A binder to this transcriptional regulator faces a mixed chemical problem. The site is largely helical, and its nonpolar side chains lie among acids, amides and arginines, so covering the former means accommodating the latter. The binder here is an antibody Fv.

Target sequence: MTLEELNKLDDGEIQRGYEMSRKGYALSGEESPSFIHGWKNGLVDFHGVPISPEQAELAREFVRVRPN

Starting design: VH: QVQLVQSGAEVKKPGSSVKVSCKASGGSFNSVIVSWVRQAPGQGLEYLGYILPEDGETNYNEKFKGRVTITADKSTSTAYMELSSLRSEDTAVYYCARNNLYAPGLGWLFDVWGQGTMVTVSS VL: DVVMTQSPLSLPVTLGQPASISCRSSQSLLYSNGNTLLNWFQQRPGQSPRRLIYKASNRYSGVPDRFSGSGSGTDFTLKISRVEAEDVGVYYCMQDLQSPFTFGQGTKLEIK

Structure prediction before any mutation:
Amino acid sequence: MTLEELNKLDDGEIQRGYEMSRKGYALSGEESPSFIHGWKNGLVDFHGVPISPEQAELAREFVRVRPN
Amino acid sequence: QVQLVQSGAEVKKPGSSVKVSCKASGGSFNSVIVSWVRQAPGQGLEYLGYILPEDGETNYNEKFKGRVTITADKSTSTAYMELSSLRSEDTAVYYCARNNLYAPGLGWLFDVWGQGTMVTVSS
Amino acid sequence: DVVMTQSPLSLPVTLGQPASISCRSSQSLLYSNGNTLLNWFQQRPGQSPRRLIYKASNRYSGVPDRFSGSGSGTDFTLKISRVEAEDVGVYYCMQDLQSPFTFGQGTKLEIK
């Protein structure tokens, strides 16, 4: 996922996916990209899943492109 | 469950340095950004800077004129903030806070806070 | 640096009544993707700050719906529709459009 794609995601669905991951929700395959993004990050925070290289790079890009 | 636990209160003399620790538990330390914010007695919040522990990248508030150094130790999941050349106006509670890589969009800032570390600078 | 100015700095409110806190930025907080990068935090007495609102109007999970944020450009408002005893504390706006991130001076909400 690119930073441009991240900026287009639905915030409510990201948050919903994150919280559903906390509850142990398993993906059905019908979830939105926004939900899945939040869900994957929740796996890292709540279930000890190692962050993927793609998630880590996306986070670094997000931080670095903030205006100075 | 993500938690940030900070080192204990410190009393310092002007001109000395202080190094505050912030130990993370739960979640991945390498997948977050650790920020530092301070609050002088009876005053508001002031941002100091951050570190990205995965690669050690930092960003500092220029107001501190190179007096602040933020580091991280991935093996202990601990971030550090060192403030040098202390002055009485540096007396404050120092907080670490986590920026989560997940966001409800980009609403990721400061989702977990440490308990605070009082640093008192007096003669 | 972006200067954030809050008003009022002290806000006594009768329990059950509405409260309104203003925040003004020295420059627009509109980011190129259409988002407005204005946040609200609450600090209860003796506690660390906690997040309330992001992108001017979005509540974080677990924040009661009596809290609402509004505004755009440089003028923003946090409203509490019915103040409860647990709402006592200091409220801060903060911009995350550019480094350094900067906070307003804080608004102390008290019951009276």

All structures and outcomes are computed rather than measured, with each effect resting on how a predictive model rates the interface. Numbering runs sequentially along each chain and follows no antibody scheme. Binder residues are marked VH or VL, and unmarked residues belong to the target. Each variant is built on the incumbent, the best design so far, and compared with it.

## Variant 1: VH 31 and 106, VL 96 and 97

The substitutions are VH serine 31 to threonine, VH leucine 106 to tyrosine, VL aspartate 96 to tryptophan and VL leucine 97 to tyrosine. The old residues meet Ile51, Phe62, Arg66 and Pro67 respectively, the aspartate through a salt bridge and a backbone hydrogen bond.

The set is predicted to be binding-neutral, and the starting design stays. VH Thr31 keeps Ile51, VL Trp96 lies against Phe62 and Arg66, and neither tyrosine finds a firm partner. New contacts may offset the lost ones.

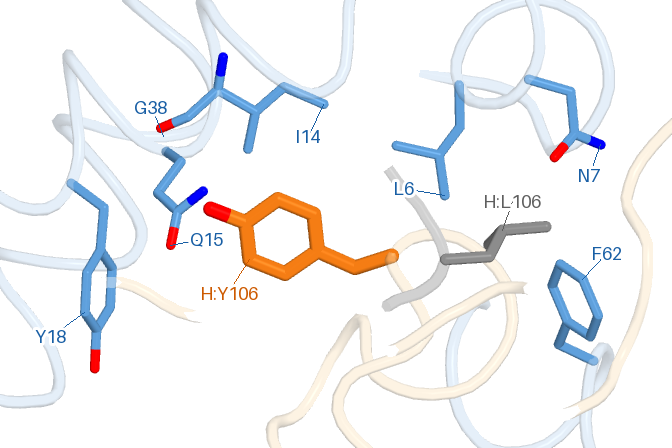
VH leucine 106 to tyrosine is shown near Ile14, Tyr18 and Phe62, with the old side chain gray, the new one orange and target residues blue. In every panel, a dashed line is a polar contact in that particular model; the text goes by what most predictions agree on, which may be fewer bonds.

## Variant 2: VH 55, 57 and 101, VL 54

This variant combines VH aspartate 55 to glutamine, VH glutamate 57 to aspartate, VH leucine 101 to methionine and VL tyrosine 54 to glutamate. In order, the originals graze Arg60 and Arg64, pair with Arg64, rest on Ala59 and rest on Asp11.

Versus the incumbent, it is predicted to be the weaker binder and is dropped. The model cannot place it reliably, so contacts offer no explanation. Repulsion between VL Glu54 and Asp11 is one possibility.

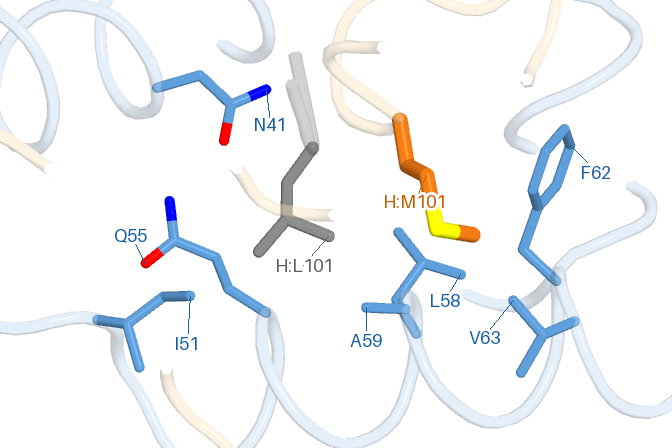
VH leucine 101 to methionine is shown with Leu58, Ala59, Phe62 and Val63.

## Variant 3: VL 33 and 96

VL asparagine 33 to leucine replaces a residue that brushes Asn7, while VL aspartate 96 to leucine replaces the acid paired with Arg66.

Following these substitutions, the modelled complex shows essentially unchanged binding, and neither is kept. VL Leu33 still only brushes Asn7. VL Leu96 loses the salt bridge but retains the backbone hydrogen bond to Arg66, suggesting that the charge here is dispensable.

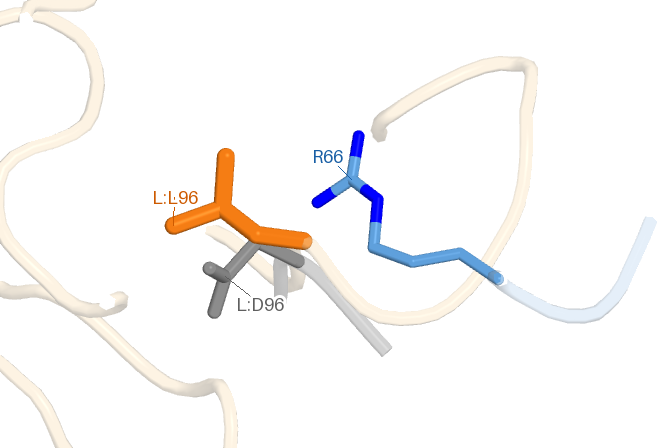
VL aspartate 96 to leucine is shown beside Arg66.

## Variant 4: VH 57, 98, 101 and 102

VH receives glutamate 57 to glutamine, arginine 98 to lysine, leucine 101 to arginine and tyrosine 102 to tryptophan. The first two originals form salt bridges with Arg64 and Asp45 respectively, and the others touch Ala59 and Asn41.

Benchmarked against the incumbent, the variant ranks about equally for predicted binding and is set aside. VH Lys98 makes no lasting contact, but VH Arg101 takes over the bridge to Asp45, and VH Trp102 lies against Tyr18 and Asn41. Handing Asp45 to another cation may compensate for the loss.

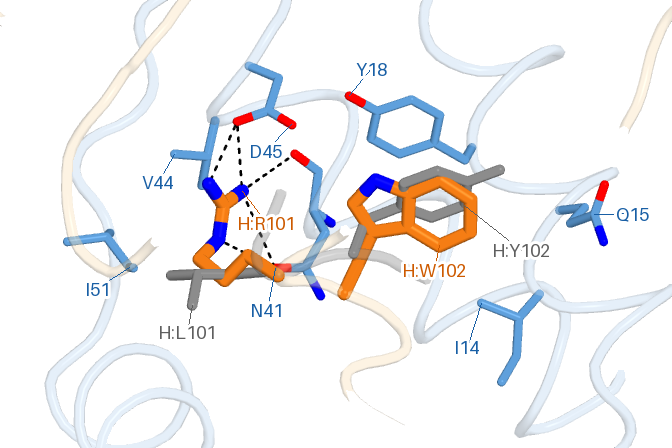
VH tyrosine 102 to tryptophan and VH leucine 101 to arginine are shown with Tyr18, Asn41, Val44, Asp45 and Ile51.

## Variant 5: VH 27

VH glycine 27 to histidine adds a side chain in CDR-H1, where the glycine skims Val44 and Asp45.

In this model, it appears to leave the binder no better or worse at binding, and glycine stays. The histidine is just as peripheral, so its ring probably buries little surface.

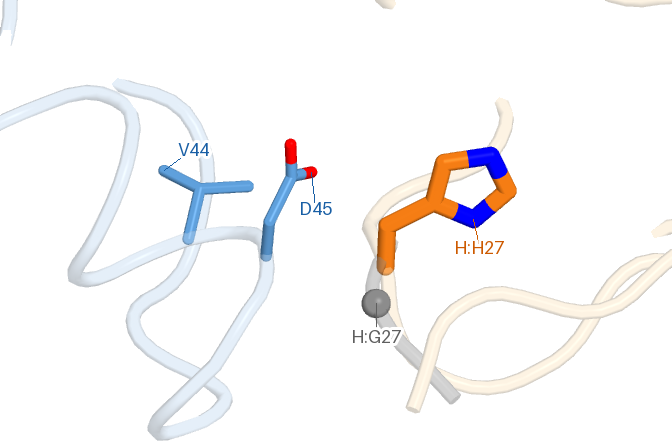
VH glycine 27 to histidine is shown near Val44 and Asp45.

## Variant 6: VH 55

VH aspartate 55 to alanine removes a CDR-H2 acid at the fringe of Arg60 and Arg64.

As a result, predicted affinity holds, and the incumbent is unchanged. The alanine only grazes Arg60, which now pairs with VH Glu54. An acid that is merely near arginines seems to contribute little.

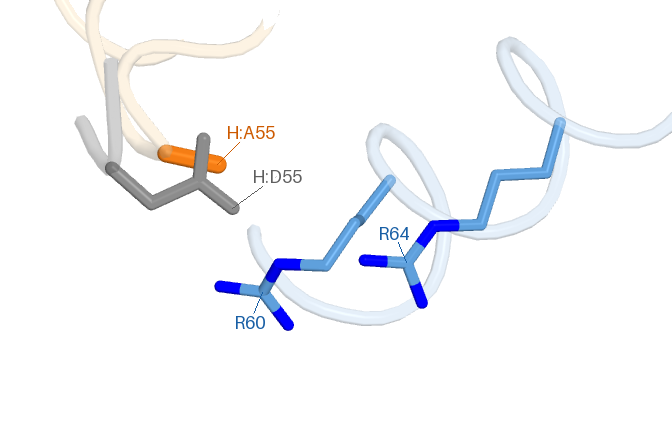
VH aspartate 55 to alanine is shown with Arg60 and Arg64.

## Variant 7: VH 57

VH glutamate 57 to glutamine, now alone, neutralizes the CDR-H2 partner of Arg64 while preserving its shape.

The substitution is a predicted gain for binding and is carried forward. The Arg64 bridge goes, VH Gln57 and VH Leu52 settle against Val63, and VH Glu54 pairs with Arg60. An amide is plausibly cheaper than a carboxylate to bury beside valine. In variant 4, the accompanying substitutions may have masked this benefit.

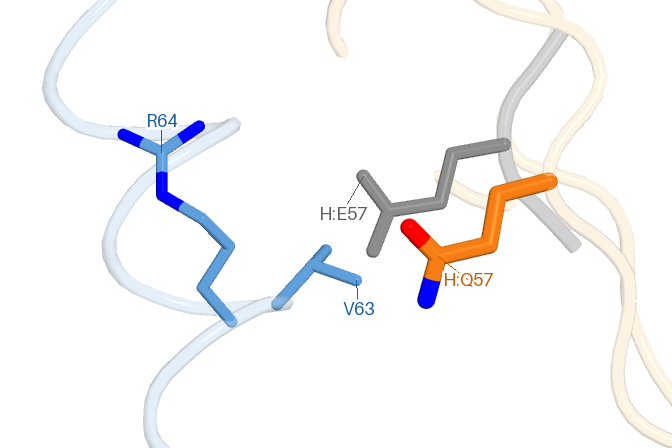
VH glutamate 57 to glutamine is shown with Val63 and Arg64.

## Variant 8: VH 33

VH isoleucine 33 to asparagine puts a polar group where CDR-H1 rests on Val63.

Versus the incumbent, this is expected to be the weaker binder, so isoleucine stays. The asparagine finds no stable partner, and VH Leu52 also leaves Val63, although VH Leu101 reaches it. This position likely needs a nonpolar surface to cover the valine.

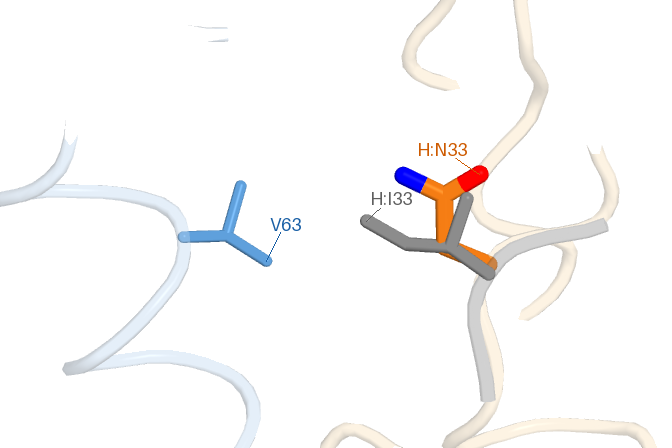
VH isoleucine 33 to asparagine is shown beside Val63.

## Variant 9: VH 98

VH arginine 98 to tyrosine exchanges the CDR-H3 cation that pairs with Asp45 for an aromatic ring.

Following it, the complex shows impaired predicted binding, and arginine stays. No dependable binding geometry emerges, so any reason is tentative. Variant 4 tolerates losing this arginine while supplying another cation for Asp45, whereas this variant supplies none.

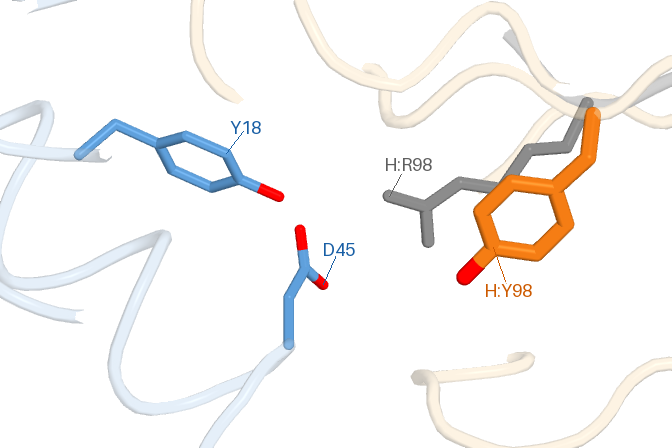
VH arginine 98 to tyrosine is shown with Tyr18 and Asp45.

## Variant 10: VH 31

VH serine 31 to tyrosine enlarges a CDR-H1 residue that touches Ile51.

Benchmarked against the incumbent, the variant ranks higher for predicted binding and replaces it. The tyrosine spans Ile51, Ala56 and Ala59 and hydrogen-bonds to Arg60, which loses its bridge to VH Glu54. Alanines leave room on a helix face, and a ring with a polar tip appears to fill it well.

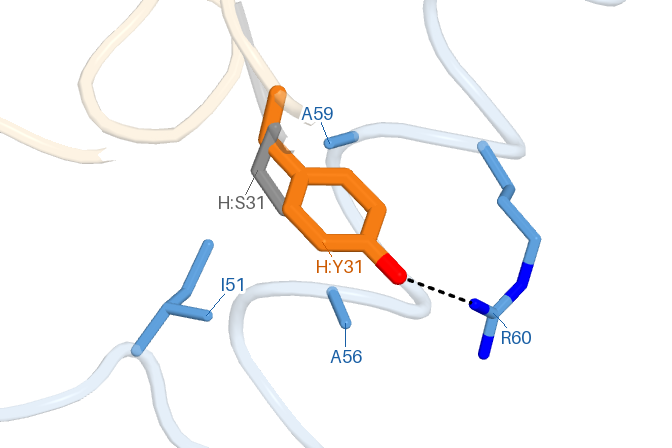
VH serine 31 to tyrosine is shown with Ile51, Ala56, Ala59 and Arg60.

## Variant 11: VH 26 and 31

VH glycine 26 to alanine, at the edge of Asp45, accompanies VH tyrosine 31 to asparagine, which replaces the ring stretching from Ile51 to Arg60.

In this model, the pair appears to leave the binder worse at binding, and it is discarded. VH Ala26 remains marginal. VH Asn31 keeps Ile51 and hydrogen-bonds to Asn41 but gives up Ala56, Ala59 and Arg60. That lost coverage is a plausible cause, though neither substitution is isolated.

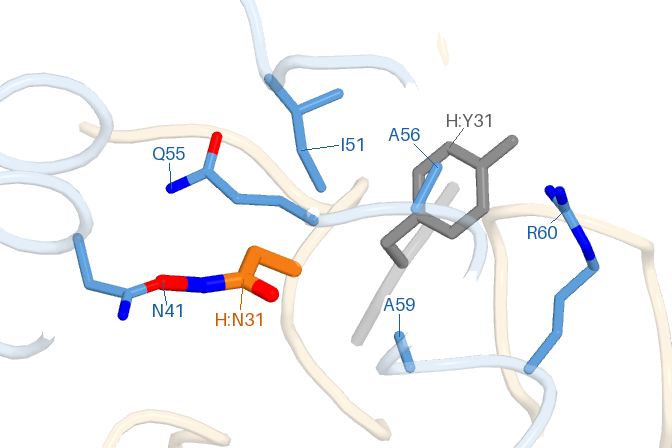
VH tyrosine 31 to asparagine is shown with Asn41, Ile51, Ala56, Ala59 and Arg60.

## Variant 12: VH 31 and 105

VH tyrosine 31 to threonine replaces the same ring, and VH glycine 105 to alanine adds a methyl where CDR-H3 skims Asp11 and Ile14.

As a result, predicted affinity decreases, and the incumbent stands. VH Thr31 reaches only Ile51 and Gln55, while hydrogen bonds from VH Asn100 to Asp45 and VH Tyr102 to Asn41 disappear. Shorter reach, a less flexible CDR-H3 or both could be responsible.

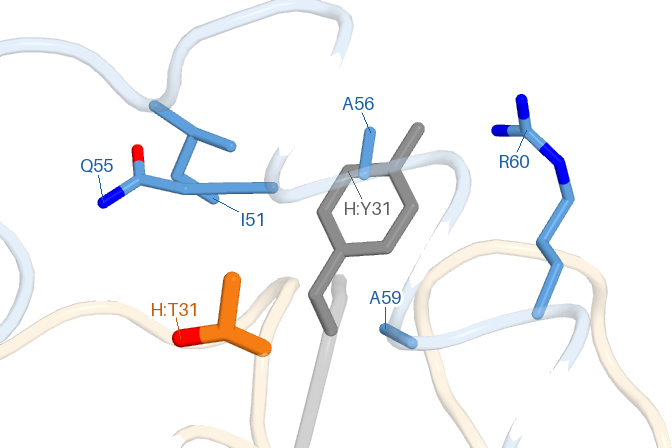
VH tyrosine 31 to threonine is shown with Ile51, Gln55, Ala56, Ala59 and Arg60.

## Variant 13: VH 28 and 52

VH serine 28 to tyrosine and VH leucine 52 to phenylalanine enlarge residues touching Ile51 and Val63 respectively.

The pair is a computed gain for binding, and both are carried forward. VH Tyr28 stays on Ile51, while VH Phe52 covers Ala59 as well as Val63. These lie a helical turn apart, and a flat ring may suit that span, though this variant cannot apportion credit.

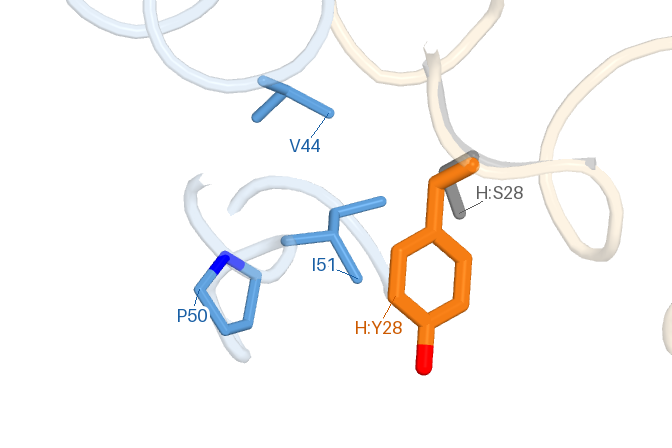
VH serine 28 to tyrosine is shown with Val44, Pro50 and Ile51.

## Variant 14: VH 52

VH phenylalanine 52 to leucine reverts the residue over Ala59 and Val63 while retaining VH Tyr28.

Versus the incumbent, this is predicted to be a far weaker binder, so phenylalanine stays. Leucine keeps Val63 but misses Ala59, and VH Ile33 slips off Val63. The reversion isolates the phenyl ring and suggests that it drives the preceding gain, perhaps partly by supporting its neighbors.

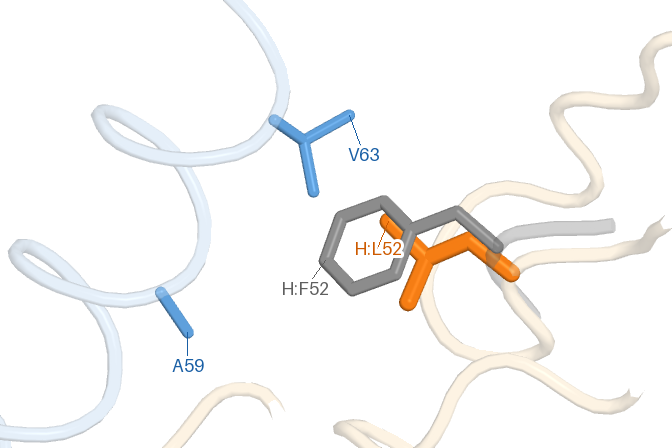
VH phenylalanine 52 to leucine is shown with Ala59 and Val63.

## Variant 15: VL 55

VL lysine 55 to histidine shortens the CDR-L2 residue that forms a salt bridge with Asp11.

Following it, modelled binding is about unchanged, and lysine stays. The histidine makes no persistent contact, but VL Tyr54 now hydrogen-bonds to Asp11, which may make up for the bridge.

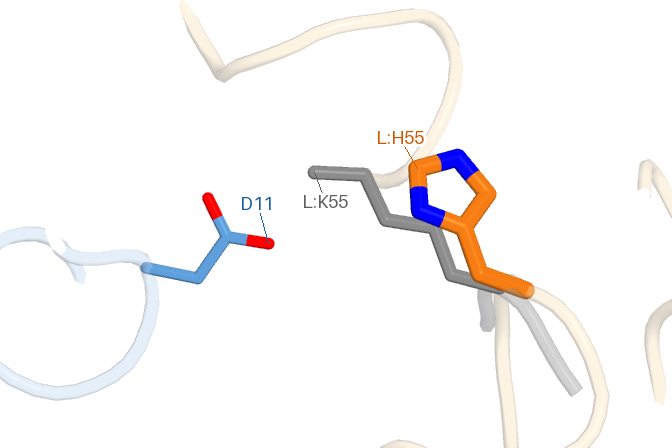
VL lysine 55 to histidine is shown beside Asp11.

## Variant 16: VH 54 and 104, VL 54 and 61

The substitutions are VH glutamate 54 to tyrosine, VH proline 104 to valine, VL tyrosine 54 to phenylalanine and VL serine 61 to leucine. Beforehand, the glutamate grazes Arg60 and the proline contacts Leu6, Leu58 and Phe62. The VL framework tyrosine touches Asp11, the serine touches Glu19, and both hydrogen-bond to Gln15.

Benchmarked against the incumbent, the variant ranks higher for predicted binding and is adopted whole. VH Tyr54 lies against Arg60, VH Val104 shifts to Ile14, and VL Phe54 contacts Asp11 and Gln15. VL Leu61 keeps the backbone hydrogen bond while covering Gln15, Tyr18 and Glu19. Even polar side chains have carbon stems, and covering them may help, but no single substitution can be credited.

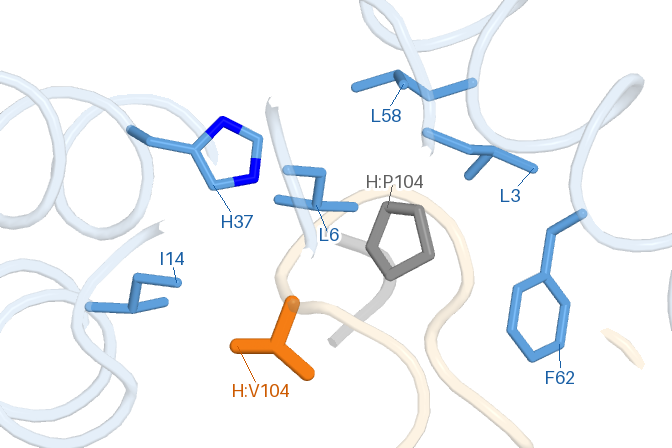
VH proline 104 to valine is shown with Leu6, Ile14, Leu58 and Phe62.

## What the target asks of a binder

Variant 16 is the best design overall, ranking far above the start for predicted binding, with a confidently modelled interface. It carries VH Tyr28, Tyr31, Phe52, Tyr54, Gln57 and Val104, together with VL Phe54 and Leu61.

Final design: VH: QVQLVQSGAEVKKPGSSVKVSCKASGGYFNYVIVSWVRQAPGQGLEYLGYIFPYDGQTNYNEKFKGRVTITADKSTSTAYMELSSLRSEDTAVYYCARNNLYAVGLGWLFDVWGQGTMVTVSS VL: DVVMTQSPLSLPVTLGQPASISCRSSQSLLYSNGNTLLNWFQQRPGQSPRRLIFKASNRYLGVPDRFSGSGSGTDFTLKISRVEAEDVGVYYCMQDLQSPFTFGQGTKLEIK

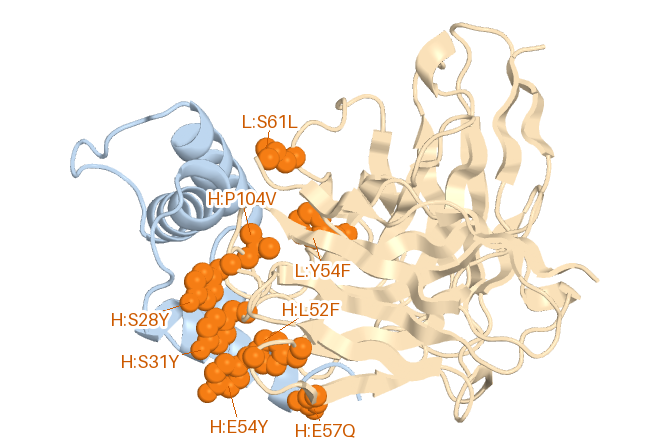
The whole final complex is shown with the target pale blue, the binder pale orange and side chains that differ from the start as orange spheres.

The predictions most clearly favor broad coverage of Ile51, Ala56, Ala59 and Val63, using tyrosine at VH 31, phenylalanine at VH 52 and a nonpolar residue such as isoleucine at VH 33. They prefer a neutral amide to an acid at VH 57. They also appear to favor a cation for Asp45, supplied by VH Arg98, while the rest of CDR-H3 engages Asn41, Tyr18 and Phe62. Aromatics at VH 54 and VL 54 and aliphatics at VH 104 and VL 61 are supported only as a group.

The salt bridges to Asp11 and Arg66 seem replaceable, and the peripheral substitutions at VH 27 and 55 achieve little. The predictions argue against shrinking VH 31 or VH 52, making VH 33 polar, or leaving Asp45 without a positive partner.